Antibody Design Against Reactive Intermediate/Imine Deaminase

The surface of reactive intermediate/imine deaminase that the binder covers is almost all loop: a stretch near the N-terminus, a second further along the chain and a third near the C-terminus, bordered by one helical residue. The binder is an antibody Fv with a heavy and a light chain. Every structure and outcome here is computed, and nothing has been measured.

Target sequence: MEFITATEAPAAIGPYSHAVVRNGLAYCSGALPLDPASMALVDGIEGQSEQVIKNMTAVLEAAGSSLNKVVKTTIFLSDMGDFPVVNRVYAAAFGEHKPARSTVQVAALPLGALIEIECIAEVE

Starting design: VH: EVQLVESGGGVVQPGGSLRLSCAASGFTFDLYMMSWIRQAPGKGLEWVSGIFPGSDKGYYRDSVKGRFTISRDNSRKTLYLQMNSLRAEDTAVYYCARPTDENPYERNLAYWGQGTTVTVSS VL: DIVMTQTPLSLPVTPGEPASISCRSNQDLRDSDGDNLLEWYLQKPGQSPRLLIYKASTRASGVPDRFSGSGAGTDFTLRISRVEAEDVGVYYCMQSRQLPVTFGQGTKVDIK

Co-folded model of the target and the binder:
């Protein structure tokens, strides 16, 4: 079992790894829309969606994976009304790759984030 | 009760090194973001460095980047600041601090140690 | 870096009277859920700083109710409804919205 820390992603804010690799799969922690240098949330749902995917990509790369190897995503939203914006940014990032996906609205996200995405991806 | 006790301060010449320690007790150290704050004689408060509970990555004010290294040892419940290439402007009382109980990963400074004095003089 | 500006820098007071300290930031301190990430500290002579107020208006545990915080966005105020002799010291505002966290210059409150 390999524990992954991605230097290009925001530091973990609790007792967890960015990802855990086991049996050819990377189990990635939910990415938050933090700027890795300032640890501040970026403004707005479109910016946050872009930053979450950037942060998730950094974790995947550190684990030896990539967006096109993602098998499952789970999108957590504070407001389901944001889904059209999130879906557009998500579609642009994944292109023709279409992982399995769940999208749910939650009562709150850490730090007051508008969006969080976790994923599972193949390694190699 | 929450306690933070700094140690390791002293008098050094410019270019020298010191290692500060902050011994923590009365809380689950592993879960908290920790910070170093300094105060030069007669001056205001200045954040120096911070470290989140799940990472080895330190965050630094620009003037100390590359010279100072923050670290933590969760088994010993101790926060460290390795200070290299010290300058006269680093002369200050150094405090460690942690956030409120309800928000252990936030950047506020609810509990402070008593401070340890670093003097850099030729 | 977010710049925090306090006014006044020196505040002579008479015990029993109210006092106010202003803090202004050059950037909005609200996070995504609307919390204002602004703190107030008191440093009494010869002591470590003490947290008074966090999230602009929430009193820390053990802080007397004569201390109150208000404001939003970029403009914040600390009020002491009736100053006591033990309130002498330097008051600092601090933003915790982003790293590096940054302090105002301090306001020295002293008895006339």
């Amino acid at each position: 079992m390999e524990f992954i820390t991605a230097t290009e992603a925001p530091a973990a804010i609790g007792p967890y790894s960015h990802a855990v690799v086991r049996n050819g799969l990377a189990y990635c922690s939910g990415a938050l829309p933090l700027d890795p240098a300032s640890m501040a949330l970026v403004d707005g749902i479109e910016g946050q969606s872009e930053q979450v995917i950037k942060n998730m990509t950094a974790v995947l790369e550190a684990a030896g994976s990539s967006l096109n190897k993602v098998v499952k995503t789970t999108i957590f939203l504070s407001d389901m009304g944001d889904f059209p914006v999130v879906n557009r940014v998500y579609a642009a990032a994944f292109g023709e790759h279409k992982p399995a996906r769940s999208t749910v609205q939650v009562a709150a996200l850490p730090l007051g984030a508008l969006i969080e995405i976790e994923c599972i991806a193949e390694v190699e | 009760e929450v306690q933070l006790v700094e140690s390791g301060g002293g008098v050094v010449q410019p270019g020298g090194s010191l290692r500060l320690s902050c011994a923590a007790s009365g809380f689950t150290f592993d879960l908290y973001m920790m910070s170093w704050i300094r105060q030069a004689p007669g001056k205001g408060l200045e954040w120096v460095s911070g470290i989140f509970p799940g990472s080895d990555k330190g965050y630094y004010r620009d003037s100390v980047k590359g010279r100072f290294t923050i670290s933590r040892d969760n088994s010993r419940k101790t926060l460290y600041l390795q200070m290299n290439s010290l300058r006269a402007e680093d002369t200050a009382v150094y405090y460690c601090a942690r956030p409120t109980d309800e928000n252990p990963y936030e950047r506020n400074l609810a509990y402070w140690g008593q401070g340890t004095t670093v003097t850099v003089s030729s | 870096d977010i710049v925090m500006t306090q006014t006044p820098l020196s505040l002579p007071v008479t015990p029993g009277e109210p006092a106010s300290i202003s803090c202004r930031s050059n950037q909005d301190l609200r996070d995504s859920d609307g919390d204002n990430l602004l703190e107030w500290y008191l440093q009494k002579p010869g002591q470590s700083p003490r947290l008074l107020i966090y999230k602009a208006s929430t009193r820390a545990s053990g802080v007397p109710d004569r201390f109150s915080g208000s404001g939003a966005g970029t403009d914040f105020t600390l009020r002491i409804s009736r100053v006591e002799a033990e309130d002498v010291g330097v008051y600092y505002c601090m933003q915790s919205r982003q790293l590096p966290v940054t302090f105002g210059q301090g306001t020295k409150v002293d008895i006339k």

Numbering runs sequentially along each chain and follows no antibody scheme. The starting design, which the prediction cannot place reliably on the target, serves as the first lead.

Trial 1. Light Asp33, in CDR-L1, is swapped to Asn; without a reliable pose, the aspartate has no known contacts. Predicted binding is essentially unchanged, and the swap is not kept. The asparagine does settle against target Gly112, but removing this one charge seems to be too little on its own.

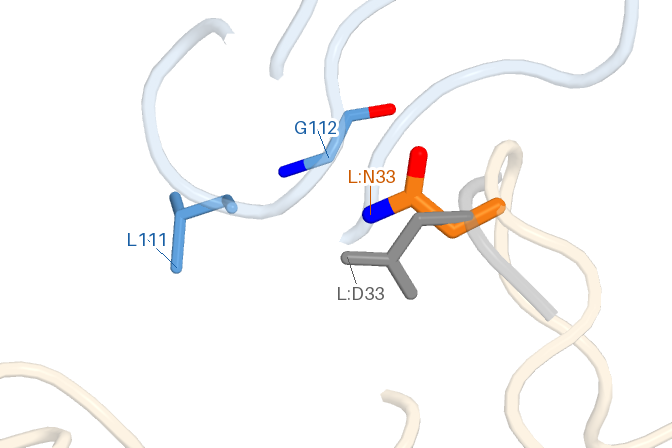
Light Asp33 to Asn near target Leu111 and Gly112, with the old side chain in gray, the new one in orange and target residues in blue. Each close-up shows one of several predicted models, with close polar atoms joined by dashes; the discussion ignores those that don't recur across predictions.

Trial 2. Heavy Gly54 in CDR-H2, also without assigned contacts, becomes Trp. The swap is predicted to be damaging and is dropped. The complex remains uncertain, so contacts cannot explain the result.

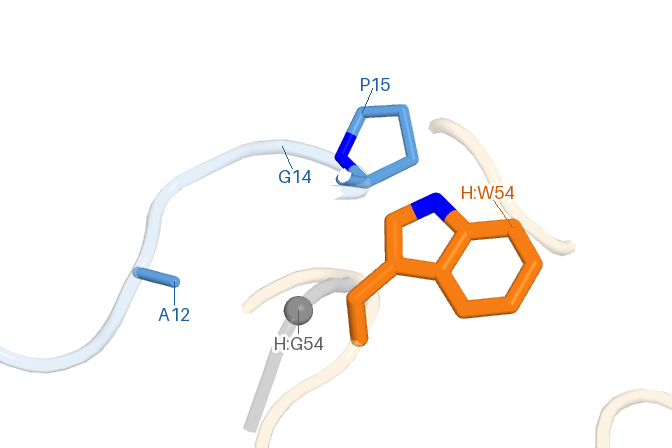
Heavy Gly54 to Trp, with target Ala12, Gly14 and Pro15.

Trial 3. The same heavy Gly54 becomes Phe. This is computed to be unfavorable, and the starting design remains the current lead. Again no dependable pose emerges. The loop may lack room for either ring, or may need a backbone shape that glycine adopts easily.

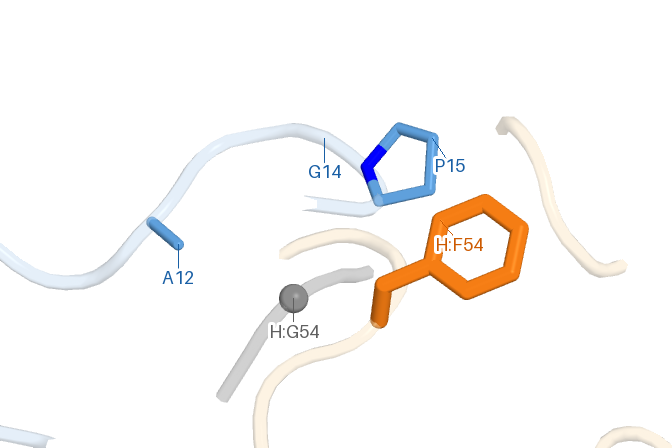
Heavy Gly54 to Phe, with target Ala12, Gly14 and Pro15.

Trial 4. Light Asp31 to Leu is combined with light Asp33 to Asn; neither aspartate has a defined partner. Predicted binding is greatly improved, and both swaps enter the current lead. Leu31 rests against target Leu41, and Asn33 against target Gly112. Comparison with trial 1 points to Leu31 as the decisive addition, probably because it gives a nonpolar patch a nonpolar partner. Whether it needs Asn33 is untested.

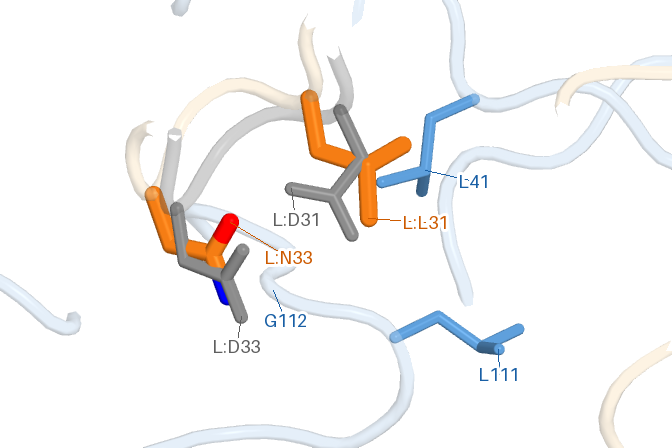
Light Asp31 to Leu and Asp33 to Asn, with target Leu41, Leu111 and Gly112.

Trial 5. Heavy Pro53 to Tyr comes with heavy Tyr59 to Met. The proline lies against target Ile13, while the tyrosine contacts target Ala11 and Met39 and hydrogen-bonds to the Ala11 backbone. The pair is predicted to diminish binding and is set aside. Tyr53 meets target Gly14 and Pro15 instead, and Met59 only grazes target Pro36, Ala37 and Met39. Losing the Ile13 contact or the hydrogen bond could be responsible, and new contacts from heavy Tyr105 and Arg107 do not compensate.

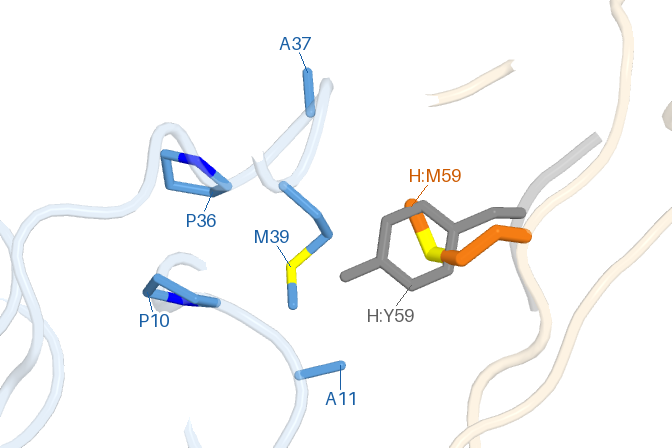
Heavy Tyr59 to Met, with target Pro10, Ala11, Pro36, Ala37 and Met39.

Trial 6. Light Leu99 in CDR-L3 becomes Asp. The leucine sits against target Ser38 and Met39 and shares a backbone hydrogen bond with Ser38. The swap is predicted to be severely damaging and is discarded. The binder can no longer be placed with confidence, plausibly because burying a charge beside methionine is costly.

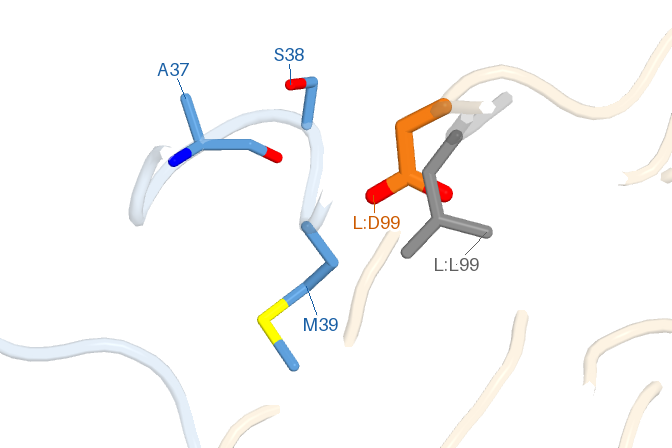
Light Leu99 to Asp, laid onto the earlier design's pose, with target Ala37, Ser38 and Met39.

Trial 7. Light Ser32, which hydrogen-bonds to target Gln48 and touches target Leu114, becomes Glu. The swap is predicted to be tolerated, with no clear gain, so Ser stays. Glutamate keeps the Leu114 contact and bonds to the backbone of target Gly44, but approaches the negative charge of target Asp43. The gains and losses may roughly cancel.

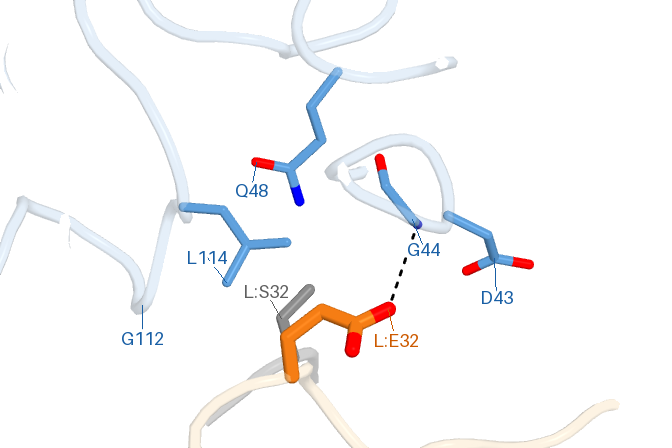
Light Ser32 to Glu, with target Asp43, Gly44, Gln48, Gly112 and Leu114.

Trial 8. Light Leu37, a CDR-L1 residue with no lasting hold on the target, becomes Gln. This is predicted to be advantageous and joins the current lead. Glutamine makes no consistent contact either, but heavy Tyr59 gains contact with target Ala37 and a hydrogen bond to the target Pro36 backbone. The effect is probably indirect, and that bond is no full explanation, since it also appears in trial 7.

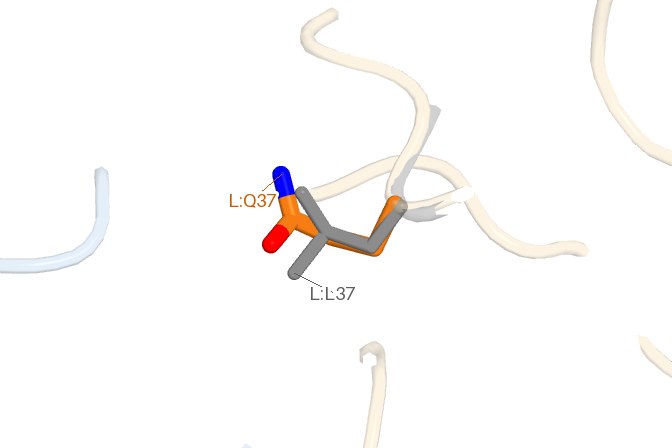
Light Leu37 to Gln, with no target residue close enough to be drawn.

Trial 9. Light Leu31, against target Leu41, becomes His, and light Leu99, against target Ser38 and Met39, becomes Tyr. Predicted binding is sharply reduced, and both leucines stay. The new residues keep those contacts, and His31 adds a hydrogen bond to the target Leu111 backbone. However, heavy Tyr59 loses target Pro36 and Ala37, and light Arg97 loses its packing against target Leu41. The rings may shift the binder, though neither can be blamed alone.

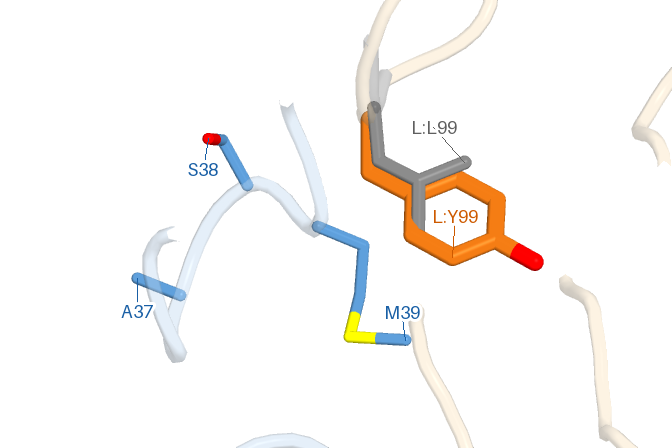
Light Leu99 to Tyr, with target Ala37, Ser38 and Met39.

Trial 10. Light Leu31, the partner of target Leu41, becomes Phe. The swap is computed to be unfavorable and is not carried forward. Phenylalanine reaches both target Leu41 and Leu111, and heavy Lys57 gains a hydrogen bond to the target Ala9 backbone. These contacts do not explain the loss; perhaps a flat ring fits less well than a branched chain.

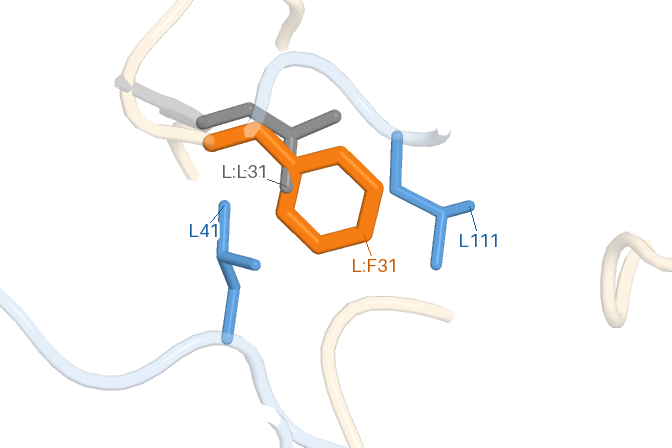
Light Leu31 to Phe, with target Leu41 and Leu111.

Trial 11. Light Val101 in CDR-L3, which does not consistently touch the target, becomes Phe. The swap is predicted to boost binding and is adopted into the current lead. The ring also makes no persistent target contact, while heavy Tyr105 gains target Pro110 and heavy Tyr59 loses target Ala37. It may support the binding loops from within the antibody, although the contacts leave the cause open.

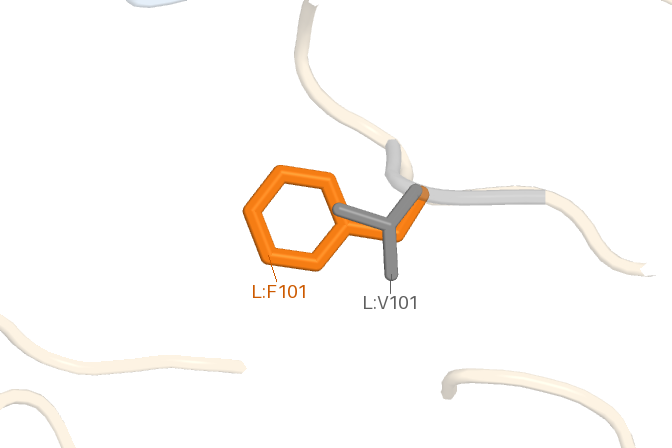
Light Val101 to Phe, with no target residue near enough to be drawn.

Trial 12. Heavy Ser55, which leans on target Ala11, becomes Gly. Predicted binding is about unchanged, and the current lead keeps Ser. The Ala11 contact disappears, but heavy Asp56 reaches target Thr5 and heavy Tyr59 regains target Ala37. The serine's small contribution seems replaceable.

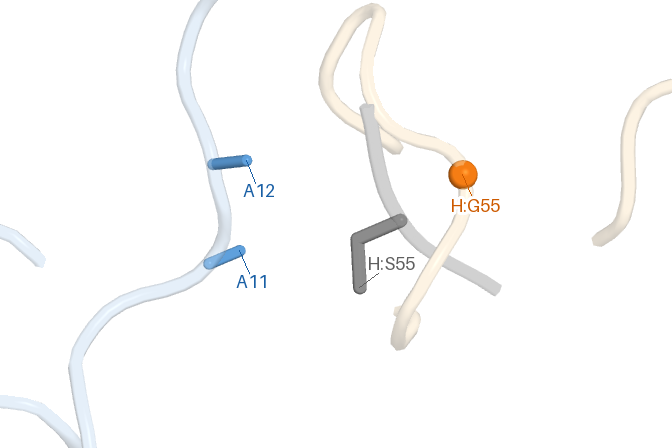
Heavy Ser55 to Gly, with target Ala11 and Ala12.

Trial 13. Light Leu31, now touching target Leu41 and Leu111, returns to Asp, while light Leu99, beside target Ser38 and Met39, becomes Ile. The pair is computed to be strongly unfavorable and is dropped. Ile99 preserves the leucine's contacts, but Asp31 only brushes target Leu111. Light Arg97 and Gln98 also lose their packing against target Leu41 and Ala40, respectively. Trial 4 makes the aspartate a likely cause, though isoleucine may contribute.

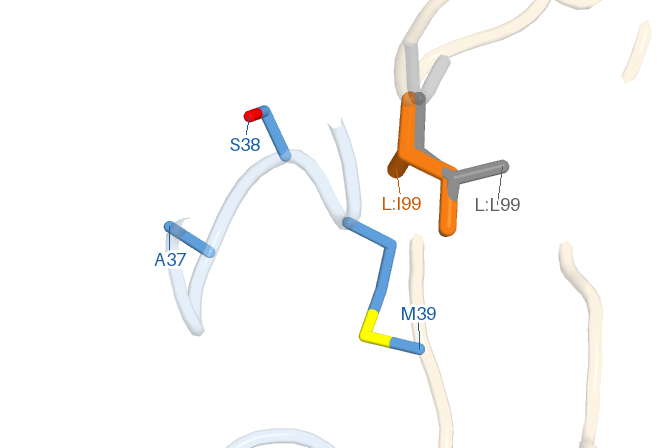
Light Leu99 to Ile, with target Ala37, Ser38 and Met39.

Trial 14. Heavy Pro53, lying against target Ile13 and Gly14, becomes Arg. Predicted binding is reduced, so Pro stays. Like tyrosine in trial 5, arginine touches target Gly14 and Pro15 and misses Ile13; light Arg97 also loses its packing against target Leu41. Proline's compact, rigid ring probably holds the loop against Ile13 in a way that longer side chains cannot.

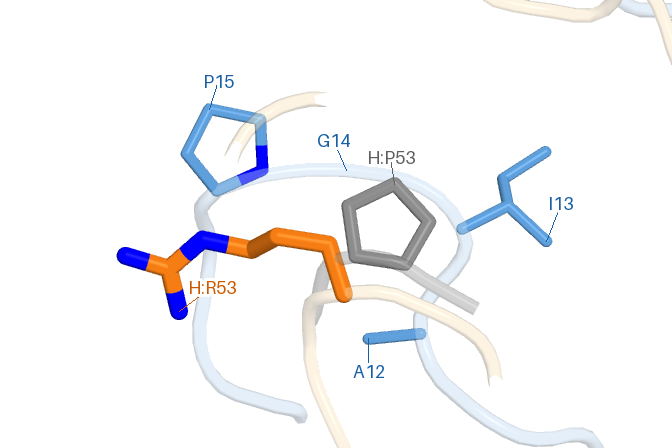
Heavy Pro53 to Arg, with target Ala12, Ile13, Gly14 and Pro15.

Trial 15. Light Ser32, bonded to target Gln48 and touching target Leu114, becomes Ala. This is predicted to diminish binding greatly and is not kept. The Leu114 contact survives, but the hydrogen bond is gone, and light Leu31 and Arg97 both stop resting against target Leu41. Since glutamate, with a different hydrogen bond, is tolerated, the loop seems to need some polar anchor here.

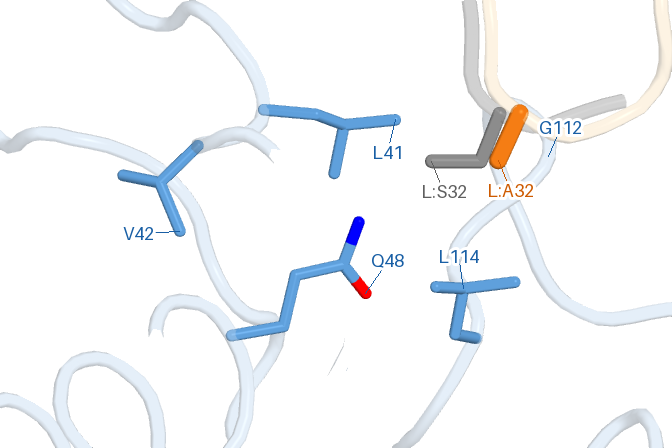
Light Ser32 to Ala, with target Leu41, Val42, Gln48, Gly112 and Leu114.

Trial 16. Light Leu99, touching target Ser38 and Met39, becomes Phe. The swap is predicted to be damaging, and the current lead stands. Both contacts and the backbone bond to Ser38 persist, and heavy Lys57 and Tyr59 even gain contacts with target Pro36 and Ala37, respectively. Contacts alone do not account for the loss, which may reflect a preference for leucine's size and shape.

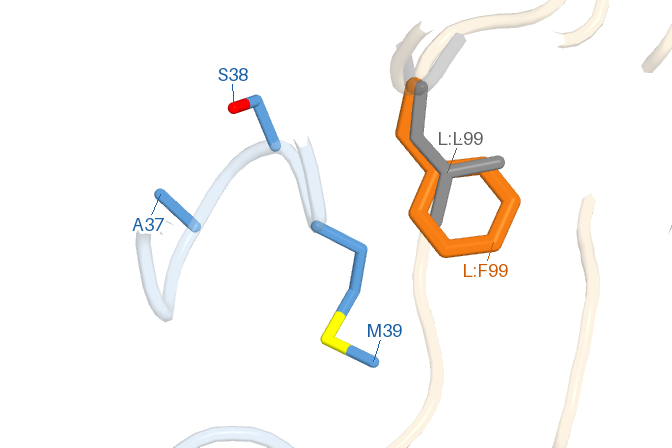
Light Leu99 to Phe, with target Ala37, Ser38 and Met39.

The best design overall is that of trial 11, with four light-chain swaps: Asp31 to Leu, Asp33 to Asn, Leu37 to Gln and Val101 to Phe. Its predicted binding is far better than that of the start, and its interface is modelled with confidence.

Final design: VH: EVQLVESGGGVVQPGGSLRLSCAASGFTFDLYMMSWIRQAPGKGLEWVSGIFPGSDKGYYRDSVKGRFTISRDNSRKTLYLQMNSLRAEDTAVYYCARPTDENPYERNLAYWGQGTTVTVSS VL: DIVMTQTPLSLPVTPGEPASISCRSNQDLRLSNGDNQLEWYLQKPGQSPRLLIYKASTRASGVPDRFSGSGAGTDFTLRISRVEAEDVGVYYCMQSRQLPFTFGQGTKVDIK

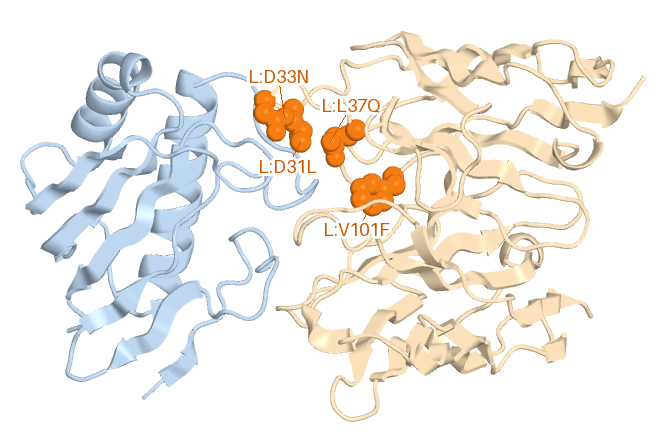
The whole final complex, with the target in pale blue, the binder in pale orange and side chains that differ from the start as orange spheres.

For this target, the predictions favor close-fitting nonpolar side chains supported by hydrogen bonds. On the light chain, they favor Leu31 against target Leu41 and Leu111, Leu99 against target Ser38 and Met39, and a hydrogen-bonding residue at 32, where Ser meets target Gln48. Light Arg97, never varied, adds a salt bridge to target Asp43. Light Gln37 and Phe101 appear to help indirectly.

On the heavy chain, they favor Pro53 against target Ile13 and Gly at 54, whose backbone bonds to target Ala12 in the final model. Heavy Phe52, Tyr59 and Tyr105 supply aromatic contacts, though none is tested alone, and heavy 55 accepts Ser or Gly.

The predictions disfavor aspartate or aromatic rings at light 31 and 99, alanine at light 32, and bulky residues at heavy 53 and 54. Extra contacts alone do not make a design better, as both phenylalanine-for-leucine swaps show.